The target is a nucleoside triphosphate pyrophosphatase, with this sequence: MCAVTSLLLASASPARLATLRAAGLDPAVLVSAVDEPAVVERYGVTDAEDVCLVLAKAKAEDVAANDERPEDALILGCDSVLAFDGQVFGKPASAQEATERWRAMRGRSGVLHTGHWLIDDRDEGSGATIGGVASVTVHFADVSDAEIEAYVATGEPLAVAGAFTIDGLGGAFVTGVEGDHHAVVGVSLPLLRDLVREAGVVWTDLWASRG

Its site combines a strand available for backbone pairing with nearby helices bearing charged and hydrophobic side chains.

The starting design is a 74-residue minibinder: ENRRIRGLKRLRIKYKNRSFIADLIPLGSSEGSVFVEIRIGDEDDEDEYLRFKIEDDDELEEKIRKAIEEYLDR

The two are predicted to dock like this:
């Protein structure tokens, strides 16, 4: 009988869940209900790193306050935004916005930031709360208008921060990344390892919790 | 620089026989900048918070205590 350390993912993102599962974790999922504009206003933040960090915090805290949450877990909140051209972008609000963003982005570069917030909600845990931001430079191909229209028509860019993927249909439109590519997908595995270590958890014990 | 841990820090601040937990969130690009969040209500008003930014963390605990004092004595 092994002790089980479990992760509770406060995210609806299939890509985050898939990334964690590929790394040997099997998190429970509880989707947060956060008024993101209200959170950004509450903290008065404008920089992309601060925005994604406070949103990740709010998502983790919302789940931690949910009485129906799986108990005795490490809770992880995440949020991703693209810093481009002095602006901070989440998911596009419309196909038109996604198209306009791609016309601006093609042949250029931006920085994808993913905020992480970990709450130690374990019965025997310290109650530690710690966050971090992983930042990745992303280089976009010089895609044609026809390629942009076809990509937007798939709907994929509407579902993701920055209007692109590296692990999906958008992968052909990204010429390179500088930094942890897991963060671009939605969660940085090495940063998460650092965060759980700050809570006194050895990464590989998260594997054993599902073995 | 591609991954940065931004640890939340907690301080216990005493004022007038009450004890408050101040969460210190390292926001902003300026070294020493911190965002302070304190549940300021009593046990019956658990949703009341005091929130403010400190630009310079010199004498941080005293600045927080003063903010609590000003809020409660208003």
């Amino acid at each position: 009988m092994c002790a089980v350390t479990s992760l509770l993912l406060a995210s609806a993102s299939p890509a985050r869940l898939a990334t964690l599962r590929a790394a040997g974790l099997d998190p429970a999922v509880l989707v947060s209900a956060v008024d993101e504009p209200a959170v950004v206003e509450r903290y008065g933040v404008t920089d992309a790193e601060d925005v994604c960090l406070v949103l990740a915090k709010a998502k983790a805290e919302d789940v931690a306050a949910n009485d129906e949450r799986p108990e005795d877990a490490l809770i992880l909140g995440c949020d991703s935004v693209l810093a481009f051209d002095g602006q901070v972008f989440g998911k596009p609000a419309s196909a038109q916005e996604a198209t306009e963003r791609w016309r601006a982005m093609r042949g250029r570069s931006g920085v994808l930031h993913t905020g992480h917030w970990l709450i130690d909600d374990r019965d025997e845990g310290s109650g530690a709360t710690i966050g971090g931001v992983a930042s990745v430079t992303v280089h976009f191909a010089d895609v044609s208008d026809a390629e942009i229209e076809a990509y937007v028509a798939t709907g994929e860019p509407l579902a993701v921060a920055g209007a692109f993927t590296i692990d999906g249909l958008g992968g052909a439109f990204v010429t390179g990344v500088e930094g942890d590519h897991h963060a671009v997908v939605g969660v940085s595995l090495p940063l998460l390892r650092d965060l759980v270590r700050e809570a006194g958890v050895v990464w590989t014990d998260l594997w054993a919790s599902r073995g | 620089e591609n991954r940065r841990i931004r640890g939340l820090k907690r301080l216990r601040i005493k004022y007038k026989n009450r004890s408050f937990i101040a969460d210190l969130i390292p926001l902003g690009s300026s070294e020493g900048s911190v965002f302070v969040e304190i549940r300021i209500g009593d046990e019956d008003d658990e949703d009341e918070y005091l929130r403010f930014k400190i630009e310079d963390d010199d004498e941080l605990e005293e600045k927080i205590r003063k903010a609590i004092e000003e809020y409660l004595d208003r």

All structures and effects on binding described here are computed predictions, not laboratory measurements. Each trial mutates the best design so far, and its mutations are carried forward only where stated.

## Trial 1: Arg6

Is the interaction with the target likely to be reinforced by lysine in place of Arg6?

Result: No, likely left as is. Lysine keeps the salt bridge to target Asp50, the contact with Leu53 and the backbone hydrogen bond to Gly131. The lost bridge to target Glu49 appears dispensable.

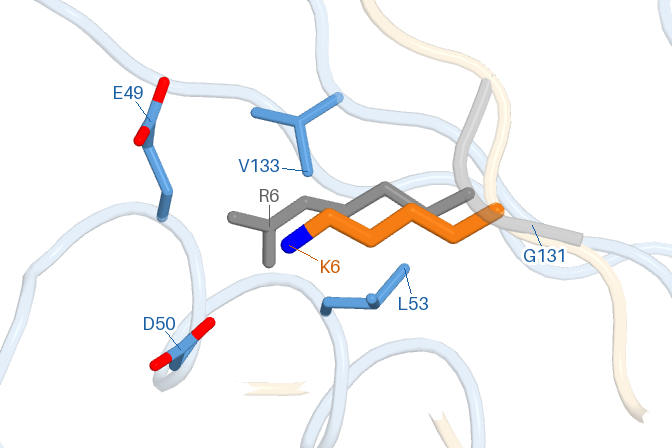
Lysine (orange) in place of Arg6 (gray), with target Glu49, Asp50, Leu53 and Gly131 in blue. Here and below, any dashes link polar atoms that lie close in one sampled model; a bond that most other predictions lack is treated as absent in the text.

## Trial 2: Glu37

Does serine in place of Glu37 push the predicted affinity up or down?

Result: Down, sharply. Glutamate lies against target Tyr43, hydrogen-bonds to it and forms a salt bridge with Lys57. Short, uncharged serine probably cannot replace these contacts, and the binder's placement becomes uncertain.

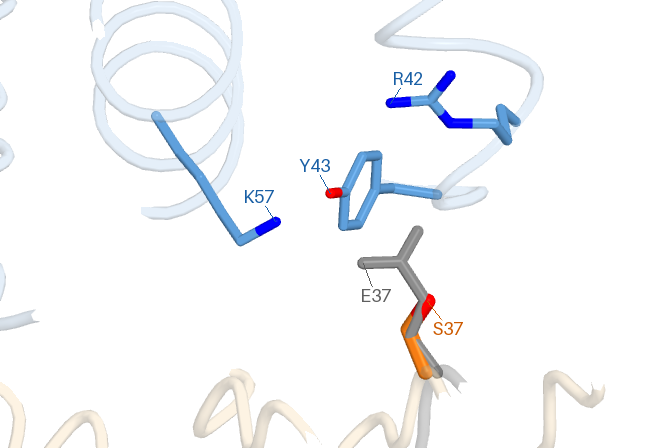
Serine in place of Glu37, with target Tyr43 and Lys57.

## Trial 3: Leu27

Is alanine in place of Leu27 an improvement for predicted binding?

Result: No, it's a step backward. This loop leucine rests against target Tyr43, Asp50 and Val54. Alanine presumably covers too little of that patch, though its pose is unreliable.

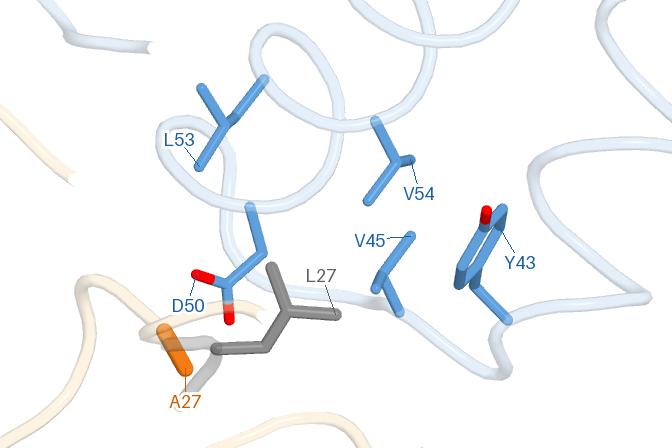
Alanine in place of Leu27, with target Tyr43, Asp50 and Val54.

## Trial 4: Arg3 and Arg51

Are glutamates in place of Arg3 and Arg51 expected to reinforce the interaction?

Result: No, they likely undermine it. Position 3 lets go of target Ala134, Pro190 and Leu191, and binder Ile5 and Leu27 lose some packing. Glu51 turns a like-charge encounter with target Arg42 into a salt bridge, yet the pair still fares worse.

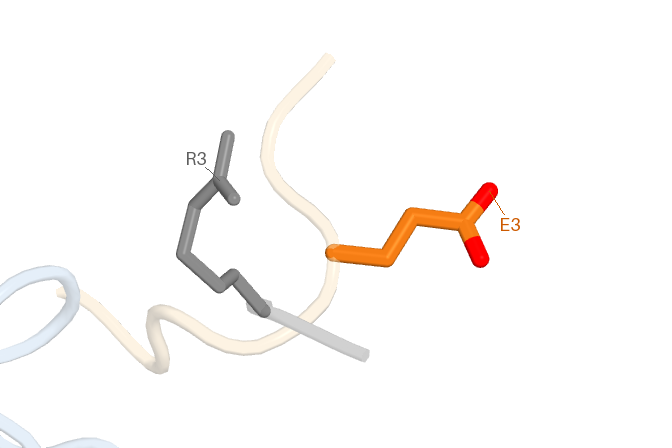
Glutamate in place of Arg3, with the old binder overlaid on the new pose.

## Trial 5: Arg3 and Phe35

Do glutamine in place of Arg3 and tyrosine in place of Phe35 move the computed affinity up or down?

Result: Down. Gln3 hydrogen-bonds to target Ser188, and Tyr35 to the backbone of target Arg42. Lost packing may outweigh these gains: position 3 leaves target Pro190 and Leu191, and binder Leu27 leaves target Tyr43.

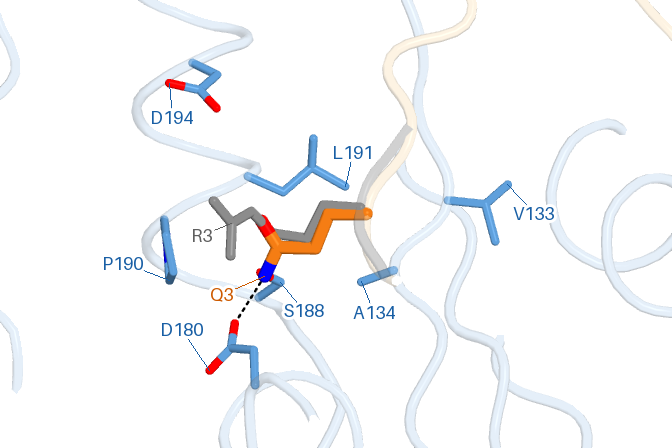
Glutamine in place of Arg3, with target Ala134, Ser188, Pro190 and Leu191.

## Trial 6: Ile5 and Leu27

Do valine in place of Ile5 and phenylalanine in place of Leu27 improve on the best design so far?

Result: No, they're a predicted step backward. The smaller valine keeps target Leu195 but loses Ile130 and Asp194, while phenylalanine adds target Val45 to leucine's contacts. Either mutation could be responsible.

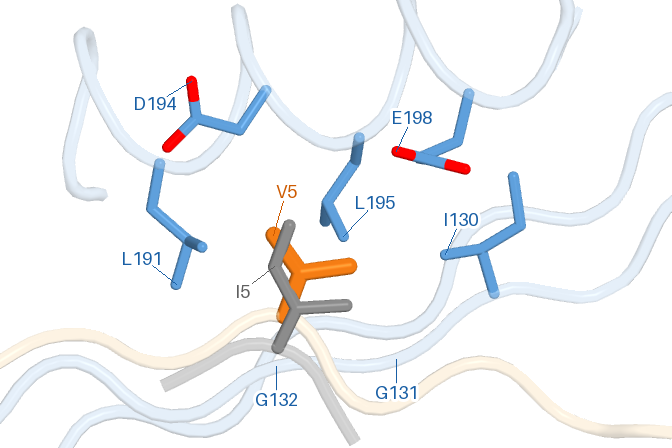
Valine in place of Ile5, with target Ile130, Asp194 and Leu195.

## Trial 7: Leu27

Is tyrosine in place of Leu27 expected to reinforce the interaction?

Result: No, it likely undermines it badly. The binder has no dependable pose. A bulky ring with a polar tip may fit poorly where leucine meets target Tyr43, Asp50 and Val54.

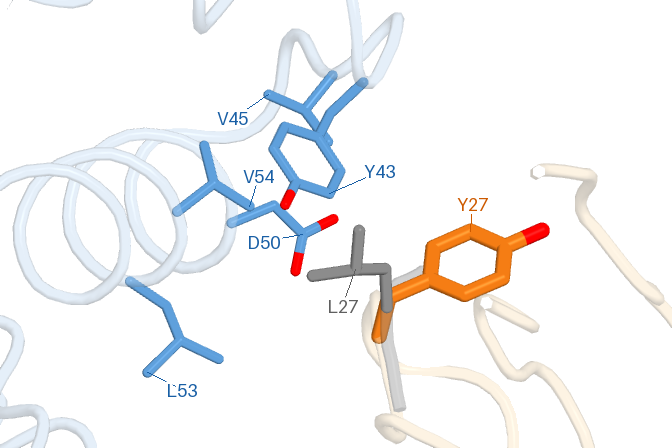
Tyrosine in place of Leu27, with target Tyr43, Asp50 and Val54.

## Trial 8: Arg3

Does glutamate in place of Arg3, alone, push the predicted affinity up or down?

Result: Neither direction, it seems. Packing against target Ala134, Pro190 and Leu191 disappears, as does binder Asn2's backbone bond to target Ser135, without evident cost. This suggests that trial 4's setback comes from Glu51 or from the combination.

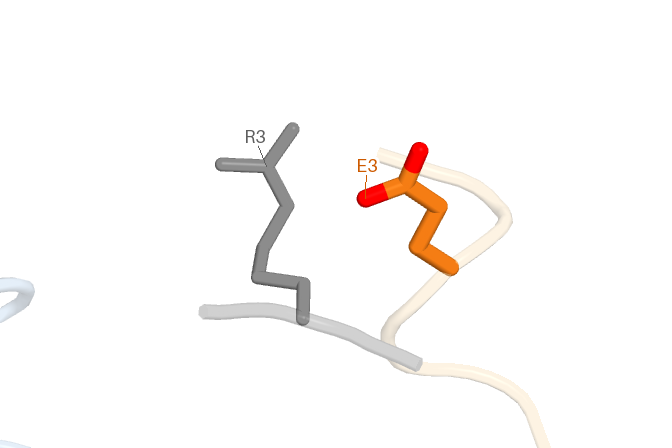
Glutamate in place of Arg3, with the old binder superimposed on the new pose.

## Trial 9: Ile5

Is methionine in place of Ile5 an improvement for modelled binding?

Result: No, it's on par. Methionine stays against target Asp194 and Leu195 and trades Ile130 for Glu198. Another sizeable hydrophobic side chain apparently serves equally well on this strand.

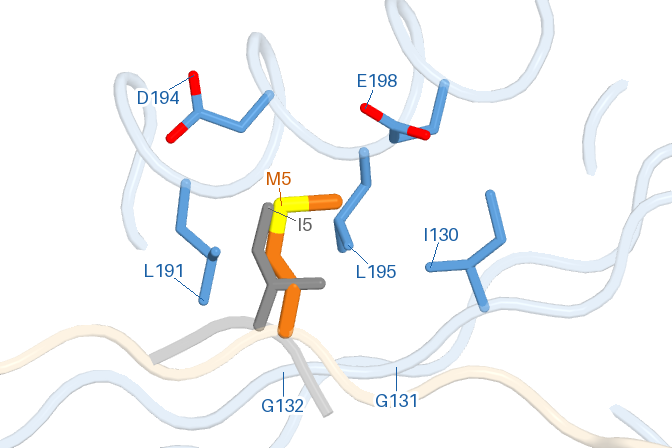
Methionine in place of Ile5, with target Ile130, Leu195 and Glu198.

## Trial 10: Phe35

Is the modelled interaction reinforced by glutamate in place of Phe35?

Result: No, likely undermined severely. Phenylalanine lies against target Tyr43, and a carboxylate is probably a poor substitute for that aromatic contact. The binder can no longer be placed reliably.

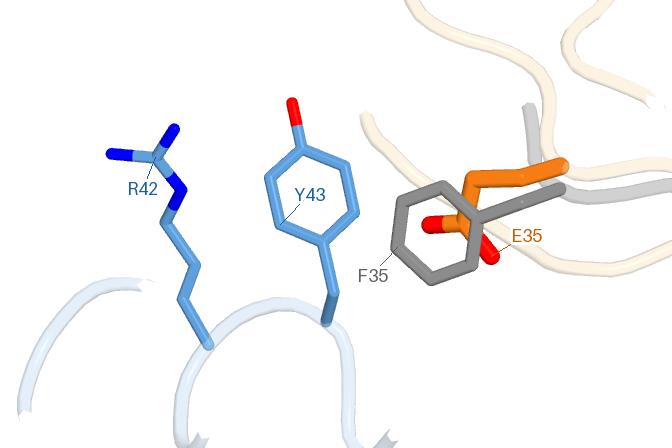
Glutamate in place of Phe35, with target Arg42 and Tyr43.

## Trial 11: Arg4 and Glu37

Do valines in place of Arg4 and Glu37 send the expected affinity up or down?

Result: Far down, with the pose in doubt. Valine can reproduce neither Arg4's salt bridge to target Glu49 nor Glu37's polar bonds to target Tyr43 and Lys57. Both losses may contribute.

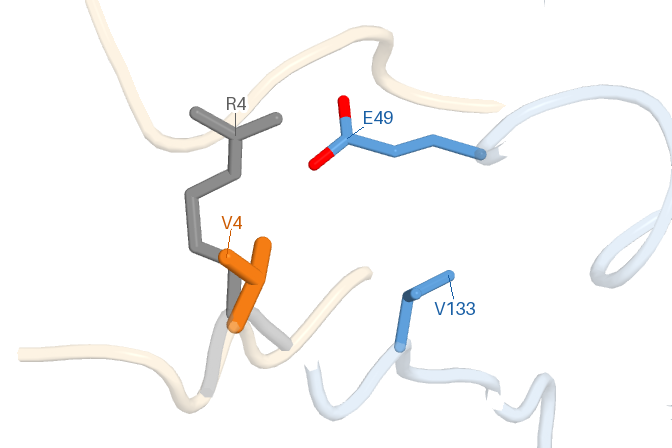
Valine in place of Arg4, with target Glu49 and Val133.

## Trial 12: Arg4 and Glu37

Do glutamate in place of Arg4 and aspartate in place of Glu37 improve predicted binding?

Result: No, they're a step backward. The placement is unsure, but Glu4 may repel target Glu49, and Asp37, although still acidic, may fall short of target Tyr43 and Lys57.

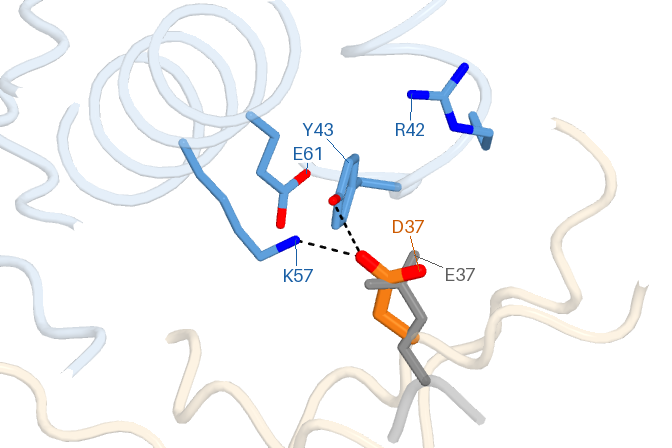
Aspartate in place of Glu37, with target Tyr43, Lys57 and Glu61.

## Trial 13: Arg3 and Gly28

Are tyrosine in place of Arg3 and lysine in place of Gly28 expected to reinforce the interaction?

Result: Yes, likely by a large margin. Tyr3 retains the packing against target Ala134, Pro190 and Leu191 and adds a hydrogen bond to Asp194. Lys28 keeps the backbone bond to target Asp50 and forms salt bridges with Asp47 and Glu49.

Nearby, binder Pro26 meets target Trp117, binder Ser29 bonds to target Asp50, and binder Leu27 exchanges target Tyr43 and Val54 for Val45. The mutations' contributions cannot be separated, and both are carried forward.

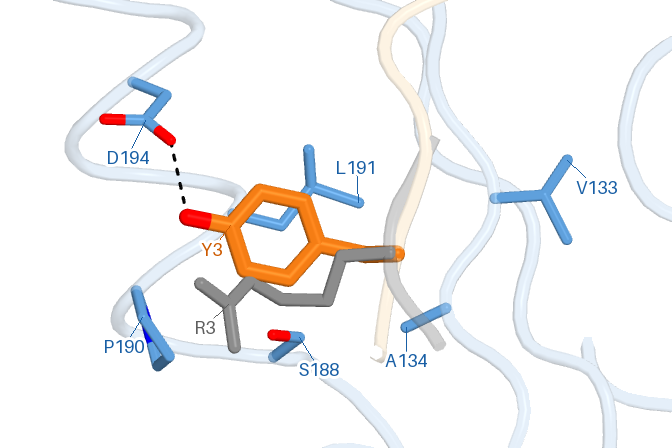
Tyrosine in place of Arg3, with target Ala134, Pro190, Leu191 and Asp194.

## Trial 14: Arg4 and Leu27

Which way do aspartate in place of Arg4 and lysine in place of Leu27 push the predicted affinity?

Result: Steeply down. No trustworthy pose emerges. Aspartate may disturb Arg4's strand pairing with target Val133, while lysine puts a charge where leucine touches target Val45 and Asp50.

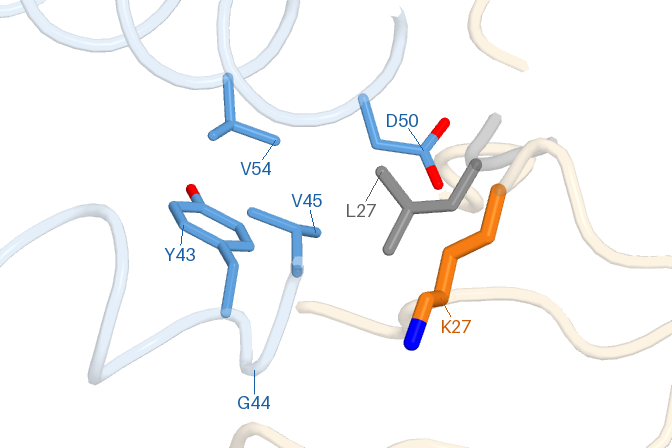
Lysine in place of Leu27, with target Val45 and Asp50.

## Trial 15: Asn2 and Arg4

Do glutamate in place of Asn2 and asparagine in place of Arg4 improve on the best design so far?

Result: No, they're a large predicted step backward. Position 2 loses its backbone bond to target Ser135 and its contact with Gly179, while Asn4 still pairs with target Val133. The strand's end may be loosening, through either mutation or both.

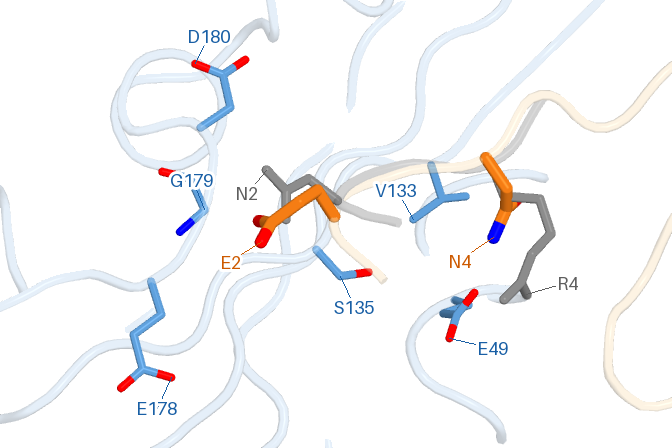
Glutamate in place of Asn2 and asparagine in place of Arg4, with target Val133, Ser135 and Gly179.

## Trial 16: Arg51

Is valine in place of Arg51 expected to reinforce the interaction?

Result: No, it likely undermines it. Arginine lies against target Arg42 despite their like charges, whereas valine only grazes Arg42 and Tyr43. The long side chain's packing may be worth more than the repulsion costs.

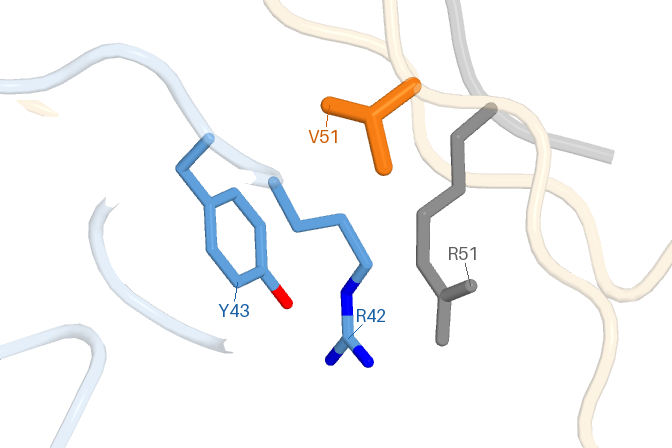
Valine in place of Arg51, with target Arg42 and Tyr43.

## Trial 17: Tyr49

Does phenylalanine in place of Tyr49 move the computed affinity up or down?

Result: Down. Neither side chain makes lasting contact with the target, so the interface contacts do not explain the drop.

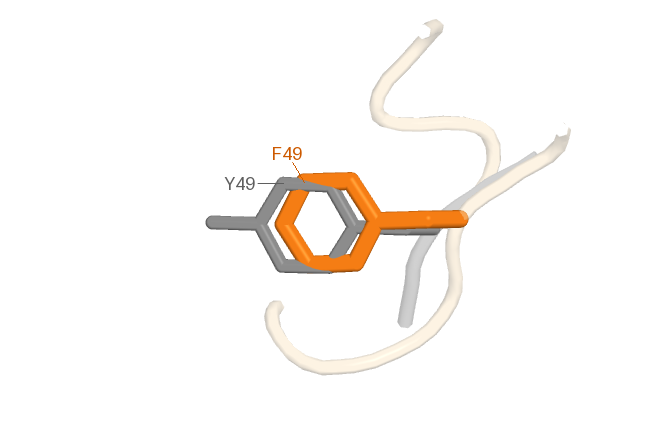
Phenylalanine in place of binder Tyr49.

## Trial 18: Gly7

Is arginine in place of Gly7 an improvement for predicted binding?

Result: Yes, an improvement, and it is carried forward. Where the loop glycine has no stable contact, arginine lies along target Ile130 and forms a salt bridge with Glu198, probably benefiting from both length and charge. Binder Ile5 regains target Ile130 while leaving Asp194.

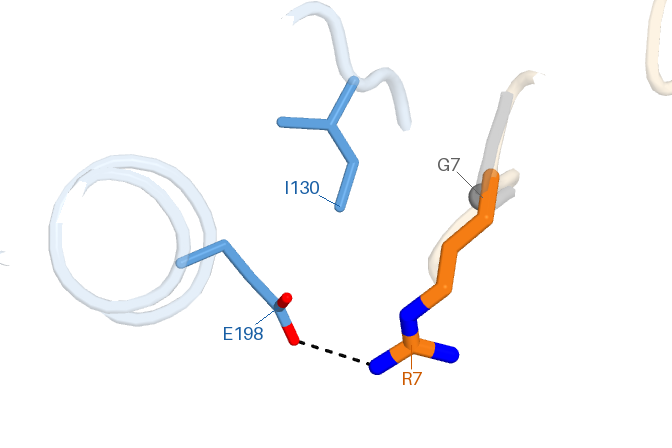
Arginine in place of Gly7, with target Ile130 and Glu198.

## What does this target want from a binder?

The best design overall carries Tyr3, Arg7 and Lys28. Its interface is confidently modelled, and it is predicted to bind far better than the start.

Its sequence is: ENYRIRRLKRLRIKYKNRSFIADLIPLKSSEGSVFVEIRIGDEDDEDEYLRFKIEDDDELEEKIRKAIEEYLDR

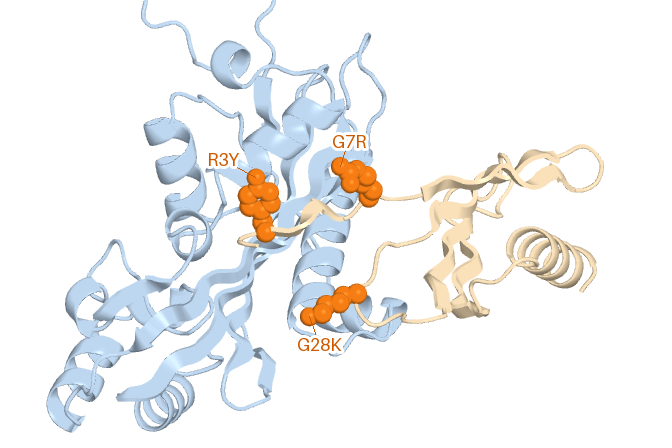
The final complex, with the target pale blue, the binder pale orange and the mutated side chains as orange spheres.

The predictions favor a binder whose positions 2, 4 and 6 pair through the backbone with target Ser135, Val133 and Gly131. Along this stretch, they accept isoleucine or methionine at 5 and arginine or lysine at 6, and prefer arginine to glycine at 7, facing target Glu198. They also favor Tyr3 near target Asp194 together with Lys28 near target Glu49.

Around target Tyr43, the preferred binder residues are aromatic Phe35, medium-sized hydrophobic Leu27, Glu37 reaching target Lys57, and Arg51 against target Arg42.

The predictions discourage shortening binder Glu37 or Arg51, making position 35 acidic, putting alanine or tyrosine at 27, and removing the hydroxyl of Tyr49. Every variant lacking Arg4 also fares worse, though each carries another mutation. An added salt bridge or hydrogen bond does not ensure better predicted binding, particularly when packing is lost along the way.